# Binding a bacterial aldo/keto reductase with a helix and a strand

The target was a bacterial protein of the aldo/keto reductase family. Its site combined an exposed strand edge with neighboring helices and loops.

Target sequence: MTTQTSKALAAASGTFTFGGDLTVNRLGFGAMRLTGEGVWGPPADREECVRVLRRAVELGVNFIDTADSYGPYVSEEIIREALHPYAGLVIATKAGLLRTGPGVWIPLGNPSYLRQECEMSLRRLGVDTIDLFQLHRIDRHVPWKSKSANCSR

Starting minibinder, 71 residues: MKRLVIGLDENGKIVVTDQEDNQVKIKEDDLIAIIFYLLEAIKKFLDKFPNVLFILNVDLNTGSAKISEYQ

The predicted pose of the binder on its target:
Amino acid sequence: MTTQTSKALAAASGTFTFGGDLTVNRLGFGAMRLTGEGVWGPPADREECVRVLRRAVELGVNFIDTADSYGPYVSEEIIREALHPYAGLVIATKAGLLRTGPGVWIPLGNPSYLRQECEMSLRRLGVDTIDLFQLHRIDRHVPWKSKSANCSR
Amino acid sequence: MKRLVIGLDENGKIVVTDQEDNQVKIKEDDLIAIIFYLLEAIKKFLDKFPNVLFILNVDLNTGSAKISEYQ
Repeated sequence: MTTQTSKALAAASGTFTFGGDLTVNRLGFGAMRLTGEGVWGPPADREECVRVLRRAVELGVNFIDTADSYGPYVSEEIIREALHPYAGLVIATKAGLLRTGPGVWIPLGNPSYLRQECEMSLRRLGVDTIDLFQLHRIDRHVPWKSKSANCSR
Repeated sequence: MKRLVIGLDENGKIVVTDQEDNQVKIKEDDLIAIIFYLLEAIKKFLDKFPNVLFILNVDLNTGSAKISEYQ
């Protein structure tokens, strides 16, 4: 029996398993808003973003969802500062949306480009392997399963 | 009398009001803890959709949070 509410937080809602072998607590954290207005540029208070990420993990979050387009690059950089080396965490990122300004999202799904973006995300996150890597889509007309892949060097 | 009322609106967005019904902006350093204290109420929502991965997005610019399905 849990004696304090805070100890039962993210883990108390059960788990979710990708494929058959990657299990996370099913309340995860999204990093899109760790950026400036329009999901563009740095946040007003970067140190607060770092504290929020660390606090989420302290409270039981072990799944972090980000993308190279958040900022761009800003969200991944802040995640590295806050959480590297990611012990016990699953980091999901994505590529395929270019940015040219606040609120501007331009699809590019060319495989060579996505491979390049995967390499850059590995470097920005400071890892040899990305646990989940997705094509970042805006399409809202068809229910769409994300394509998950391990991206490694 | 100091009291903070924390709930969900009809769209699932977390709403925080004080004892005078003023909407209270959550300071960035407290937002995550307040949201996780609401986990019991959020858990009732999550239990309606077992086997779904949900993502908490925190908007520090507006002091708000939203829970939505991982895509």

The binder's third strand paired with the target backbone at Arg26, Gly28 and Gly30, while its helix lay against the target's Leu9, Glu48, Arg55 and Leu59. All structures and binding outcomes here were computational estimates, and none was measured. Each variant was compared with its parent, the best design up to that point.

## The paired strand and the helix beside it

N51M/I55P changed the binder's Asn51, a loop residue grazing target Phe16 and Arg26, and Ile55, a strand residue resting on target Gly28, Phe29 and Phe63. The variant was computed to be strongly unfavorable, and no reliable bound structure emerged. Proline lacks a backbone NH and probably distorted the strand, although its effect was not isolated.

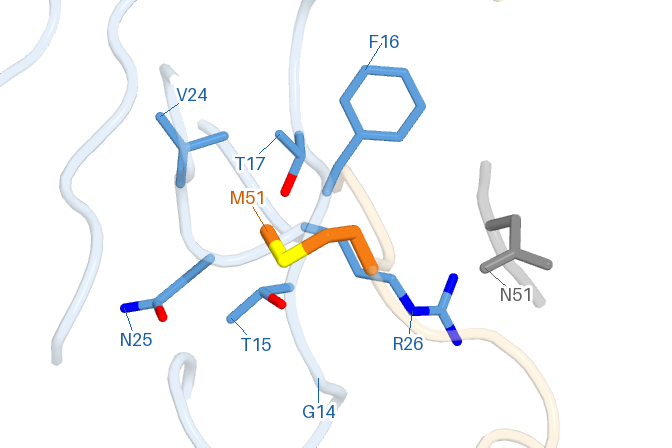
N51M is overlaid on the parent's pose near target Phe16 and Arg26, with the old side chain gray, the new one orange and target residues blue. The close-ups each come from a single predicted structure, whose polar contacts are dashed; some don't hold up in repeat predictions, and the text doesn't count them.

F54L/Y70F altered Phe54, whose backbone paired with target Arg26 and Gly28, and Tyr70, which touched target Phe18, Phe63 and Asp65 and hydrogen-bonded to Gln134. The computed effect was unfavorable. Leu54 preserved the pairing, but Phe70 lost the hydrogen bond, and the strand's packing against target Phe29 loosened. Either loss may have mattered.

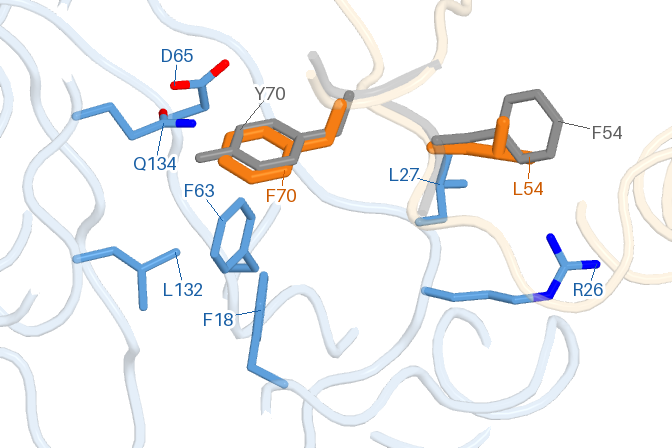
F54L/Y70F is shown with target Phe18, Arg26, Phe63, Asp65 and Gln134.

In the helix, I32E/L46M replaced Ile32, which leaned on target Arg55, and Leu46, whose backbone hydrogen-bonded to target Arg26. This pair was computed to be favorable and became the parent. Glu32 formed a salt bridge with target Arg55 and touched Leu59, while Met46 only skimmed the surface. Giving the arginine an opposite charge was the likelier source of the gain.

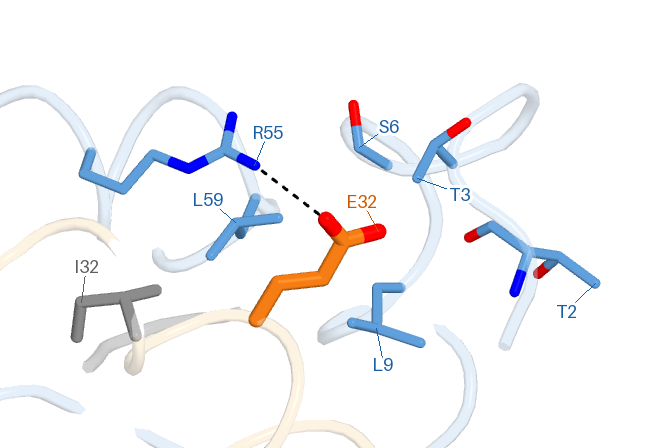
I32E is shown near target Arg55 and Leu59, with the old binder overlaid on the new pose.

L53F/D59A changed both ends of the strand: Leu53 sat among target Phe16, Phe18, Val24, Arg26 and Phe63, and Asp59 lay against target Arg33. The prediction was strongly unfavorable. Both replacements kept the same partners, so contacts offered little explanation, though removing a negative charge beside the arginine may have hurt.

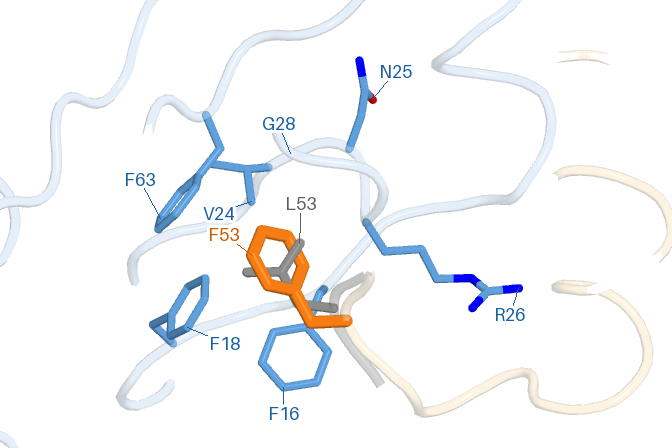
L53F appears among target Phe16, Phe18, Val24, Arg26 and Phe63.

F36R/V58A replaced helix residue Phe36, on target Leu9, and strand residue Val58, on target Phe29. It was computed to be neutral, and the parent stayed. Both contacts survived, suggesting that neither demanded a particular side chain.

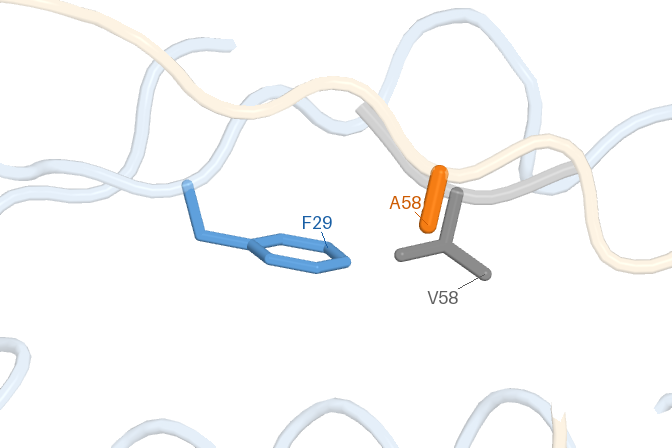
V58A is shown beside target Phe29.

## The helix face and the binder's C-terminal end

E32L/Q71D exchanged Glu32, the partner of target Arg55, and the terminal Gln71, which made a backbone hydrogen bond to target Gln134. The result was computed to be unfavorable. Asp71 found a salt bridge with target Arg137, but Leu32 had no lasting contact and the binder's Glu28 lost several. The new bridge apparently could not offset the looser helix.

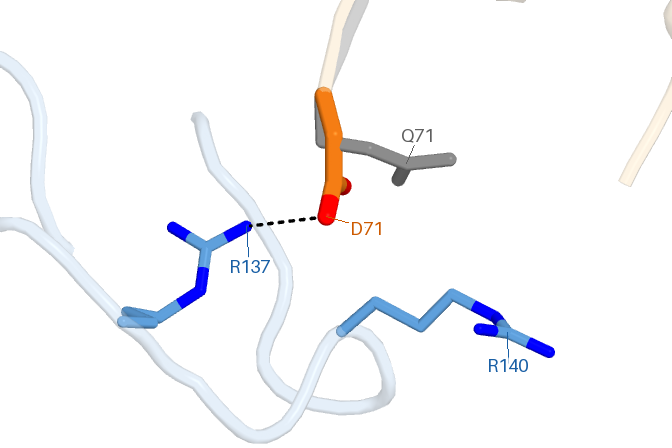
Q71D is shown with target Arg137 and Arg140.

E28G/L39M changed two helix residues: Glu28 contacted target Glu48, Arg51, Val52 and Arg55, and Leu39 touched target Leu9, Ala12 and Ser13. Predicted binding was essentially unchanged, and neither mutation was kept. Gly28 disengaged, while Met39 reached target Leu9, Ala10, Leu27 and Leu59, so gains and losses along the helix may have balanced.

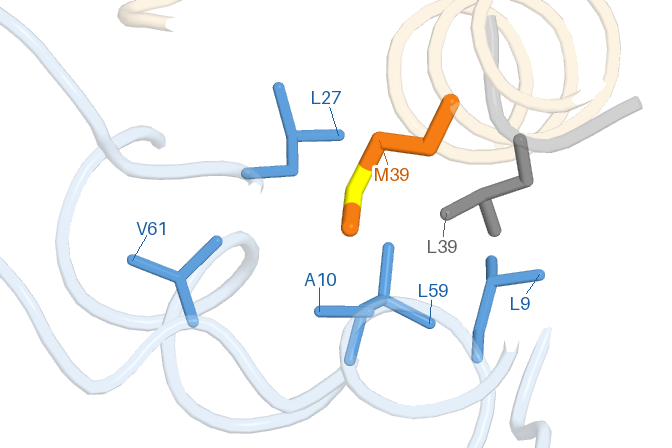
L39M appears near target Leu9, Leu27 and Leu59, with the old binder placed on the new pose.

D59V/Y70L put aliphatic side chains in place of Asp59, beside target Arg33, and Tyr70, against target Phe18, Phe63, Asp65 and Gln134. It was computed to be strongly unfavorable. With no dependable pose to inspect, the loss of charge or of the phenol ring remained only a possible cause.

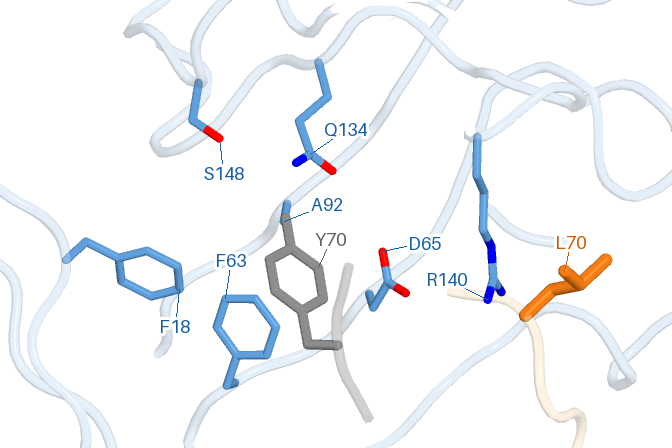
Y70L is overlaid on the parent's pose near target Phe18, Phe63, Asp65 and Gln134.

K27A/I42F altered loop residue Lys27 and helix residue Ile42, which brushed target Glu48 and Arg26, respectively. The computed outcome was neutral, leaving the parent in place. Ala27 stayed marginal and Phe42 found no stable partner. The binder's Asp47 gained a salt bridge to target Arg26, perhaps offset by lost strand packing.

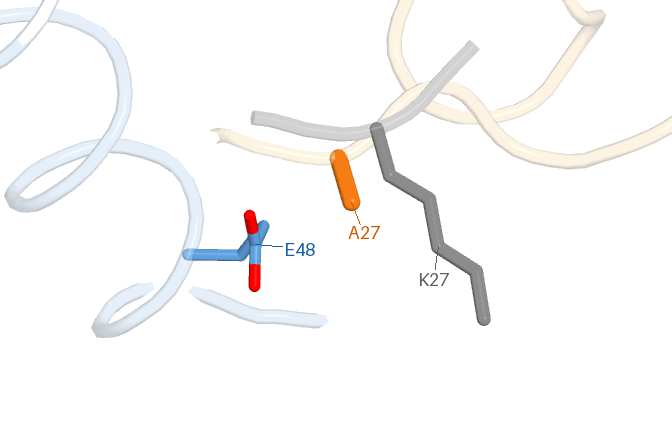
K27A is shown beside target Glu48.

## The aromatic patch and the strand edge

E28R/L53S/D59Y changed Glu28, near target Arg51 and Arg55; Leu53, on the target's aromatic patch of Phe16, Phe18 and Phe63; and Asp59, beside target Arg33. The combination was computed to be strongly unfavorable and gave no trustworthy complex. Repulsion between arginines, lost hydrophobic burial and removal of the aspartate were all plausible causes.

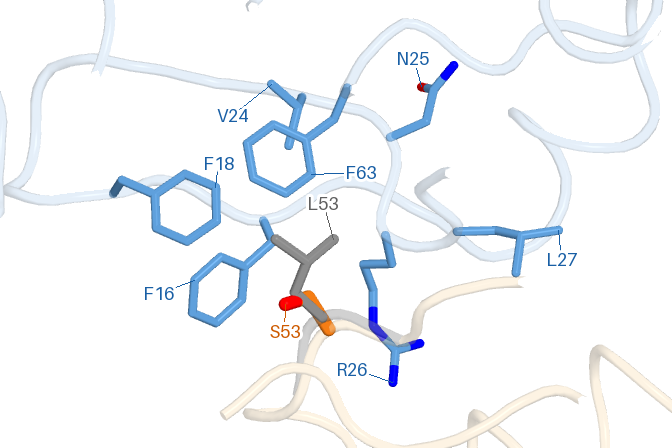
L53S appears with target Phe16, Phe18, Arg26 and Phe63.

L31W/N57Y enlarged helix residue Leu31, which lay on target Arg55, Ala56 and Leu59, and strand residue Asn57, on target Gly30. Modelled binding hardly moved, and the variant was set aside. Trp31 contacted target Glu48 instead, and Tyr57 added target Met32. These contacts may have compensated for those lost by the binder's Glu28.

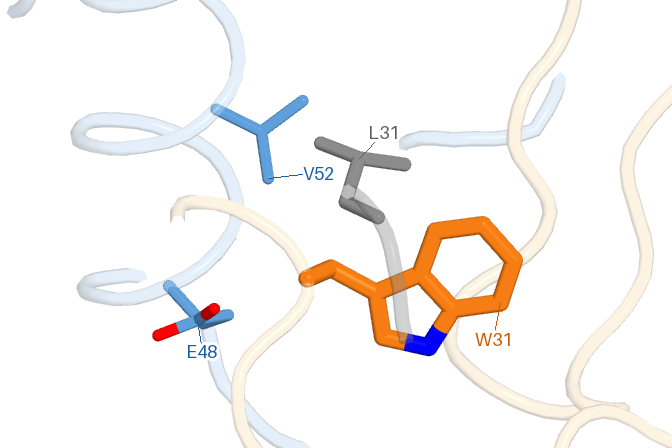
L31W is shown near target Glu48 and Val52, with the old binder superimposed on the new pose.

L31A/L53I shortened the same Leu31 and gave Leu53, on the aromatic patch, a beta-branched replacement. This was computed to be unfavorable. Ala31 shifted to target Glu48, Ile53 no longer reached target Val24 or Arg26, and the binder's Glu28 lost packing. Thinner contact in both regions probably contributed.

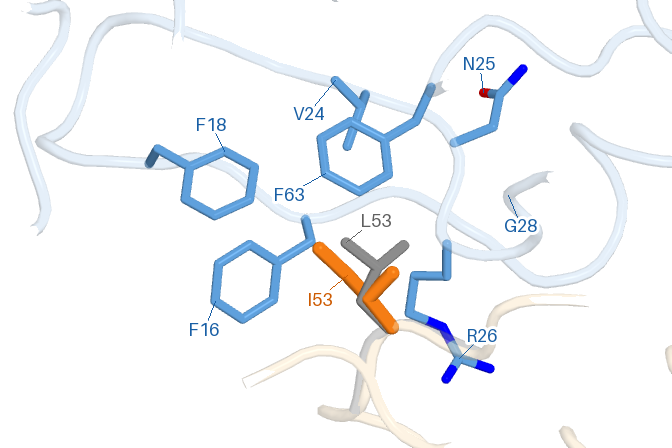
L53I is shown among target Phe16, Phe18, Val24, Arg26 and Phe63.

V52L/F54Y changed two residues that bonded through their backbones, Val52 to target Arg26 and Phe54 to target Arg26 and Gly28. The pair was computed to be neutral and was not adopted. Those hydrogen bonds persisted, as expected for interactions that did not use the binder's side chains.

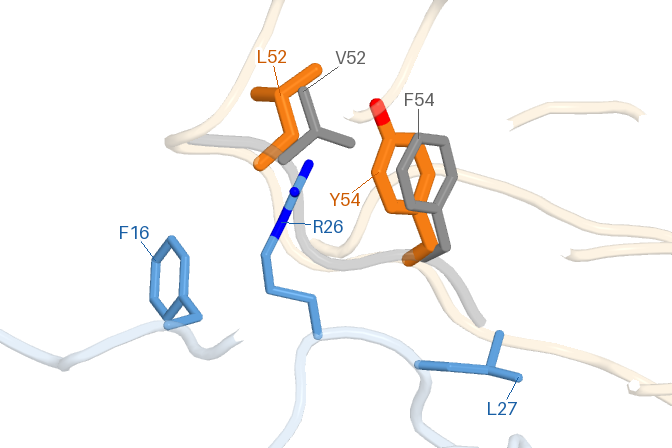
V52L/F54Y appears with target Phe16, Arg26 and Leu27.

I34V/V52L combined that same loop mutation beside target Arg26 with a trim of Ile34, a helix residue without a steady target partner. The computed effect was favorable, making this the parent. Val34 remained out of contact, Leu52 kept its backbone bond, and the binder's Met46 settled against target Ser13. That contact had also appeared in the preceding variant, so it did not explain the gain.

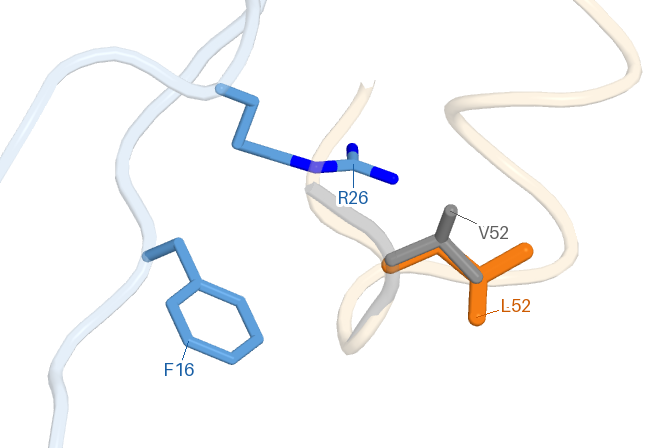
V52L is shown beside target Phe16 and Arg26.

## The target's charged helix and the Arg33 loop

L38N/L60Y/Q71M replaced helix residue Leu38, on target Leu27; loop residue Leu60, against target Glu48, Cys49 and Val52; and Gln71, now without a regular partner. The prediction was strongly unfavorable. Asn38 lost contact, Tyr60 retained only target Cys49, and Met71 made only glancing contacts. A polar residue at 38 and a bulky ring at 60 may both have disrupted hydrophobic packing.

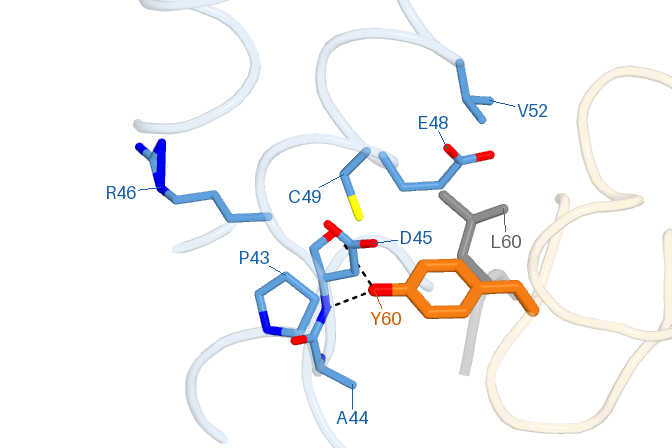
L60Y appears near target Ala44, Glu48, Cys49 and Val52.

L31K/E32W changed the helix neighbors Leu31 and Glu32, which both engaged target Arg55 and Leu59. It was computed to be strongly unfavorable. Neither new side chain held on to the target. The likely reason was that the salt bridge vanished just as a positive charge arrived near the arginine.

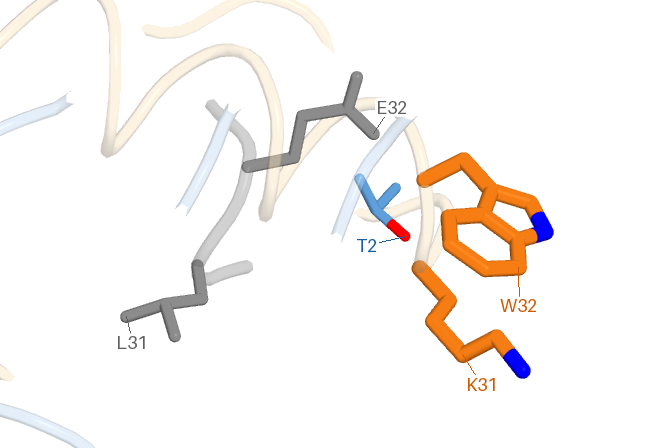
L31K/E32W is shown with target Thr2, with the old binder overlaid on the new pose.

E32M/L53F/Y70V altered Glu32, paired with target Arg55, along with Leu53 and Tyr70, both on the aromatic patch. The computed outcome was strongly unfavorable, and the binder shifted. Met32 disengaged, Phe53 kept its partners, and Val70 moved to target Trp144. Loss of the salt bridge was again a reasonable suspect, though not the only one.

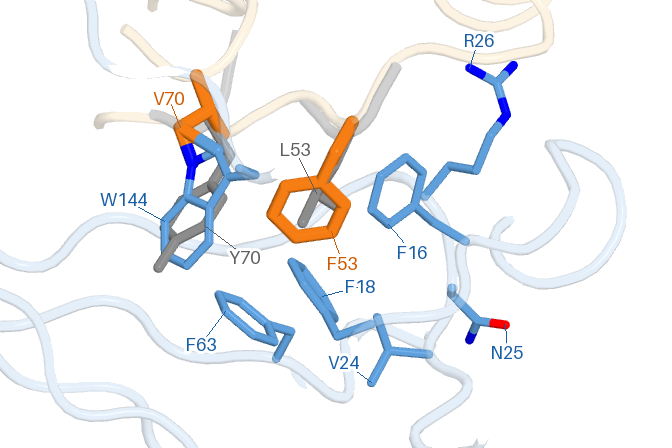
L53F and Y70V appear with target Phe16, Phe18, Phe63 and Trp144.

I35L/F54Y/L56V made conservative changes to helix residue Ile35, nestled against target Leu9, Leu27 and Leu59, and to Phe54 and Leu56, which paired with the target strand. Together they were computed to be strongly unfavorable. The pairing held, but Leu35 left target Leu9 and Leu27 for Arg55 and Ala56. The binder's helix may have been seated less well, since its Glu28 also lost packing.

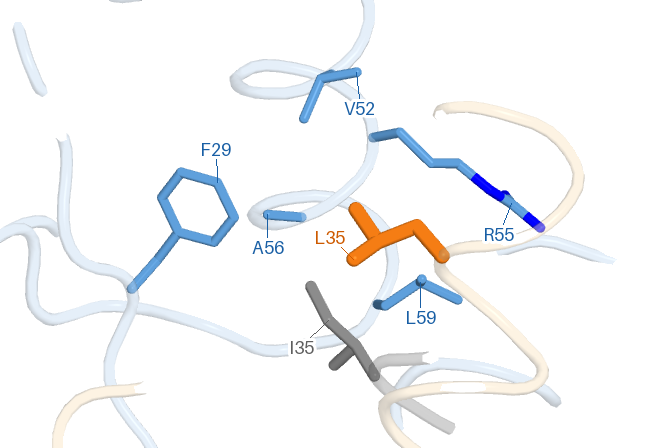
I35L is shown near target Arg55, Ala56 and Leu59, with the old binder placed on the new pose.

E40R/L53Y/N57D changed Glu40, a helix residue with no consistent target contact; Leu53, on the aromatic patch; and Asn57, on target Gly30. The variant was computed to be favorable and was kept. Arg40 stayed free, Tyr53 occupied the patch while the binder's Tyr70 left it, and Asp57 hydrogen-bonded to the backbone of target Arg33. That bond and the added negative charge near the arginine plausibly helped, but no mutation was tested alone.

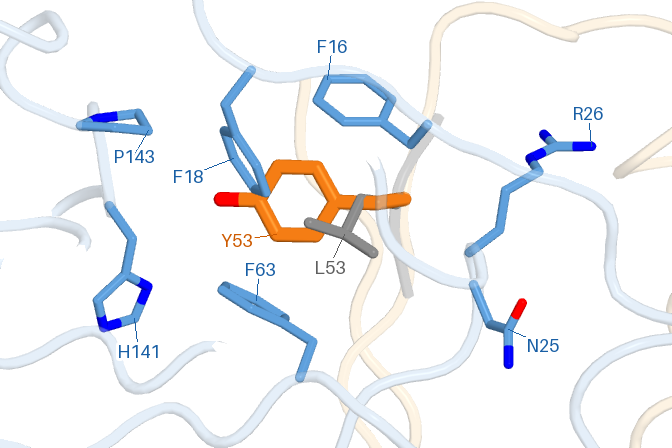
L53Y appears among target Phe16, Phe18, Arg26, Phe63 and His141.

## The whole interface

That last variant was the best overall, with predicted binding far more favorable than at the start. It carried I32E/I34V/E40R/L46M/V52L/L53Y/N57D.

Final sequence: MKRLVIGLDENGKIVVTDQEDNQVKIKEDDLEAVIFYLLRAIKKFMDKFPNLYFILDVDLNTGSAKISEYQ

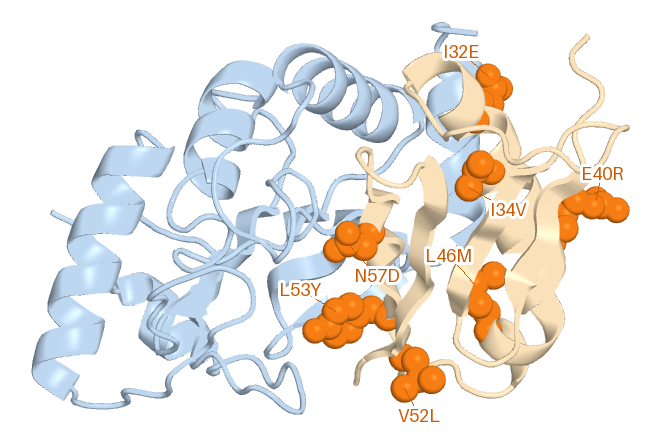
The final complex is shown with the target pale blue, the binder pale orange and side chains that differ from the start as orange spheres.

Because mutations always came in groups, preferences at single positions remained inferences. On the binder's strand, the predictions favored intact backbone pairing at 54 and 56, isoleucine at 55, and aspartates at 57 and 59 beside target Arg33. Leucine or tyrosine at 53 suited the aromatic patch. Both variants with phenylalanine there fared poorly, but each also removed an acid next to a target arginine.

On the binder's helix, the predictions favored glutamate at 32 opposite target Arg55, with hydrophobic residues at 31, 35 and 39 covering the target's leucines. Leucine at loop position 60 fitted against target Cys49 and Val52, while binder positions 27, 36, 42 and 58 tolerated the replacements tried. The predictions argued against proline in the paired strand, serine on the aromatic patch, positive charge at 28 or 31, and removal of the binder's Glu32 or Asp59. Every variant replacing its Tyr70 was also computed to be unfavorable, although that residue lay outside the final interface.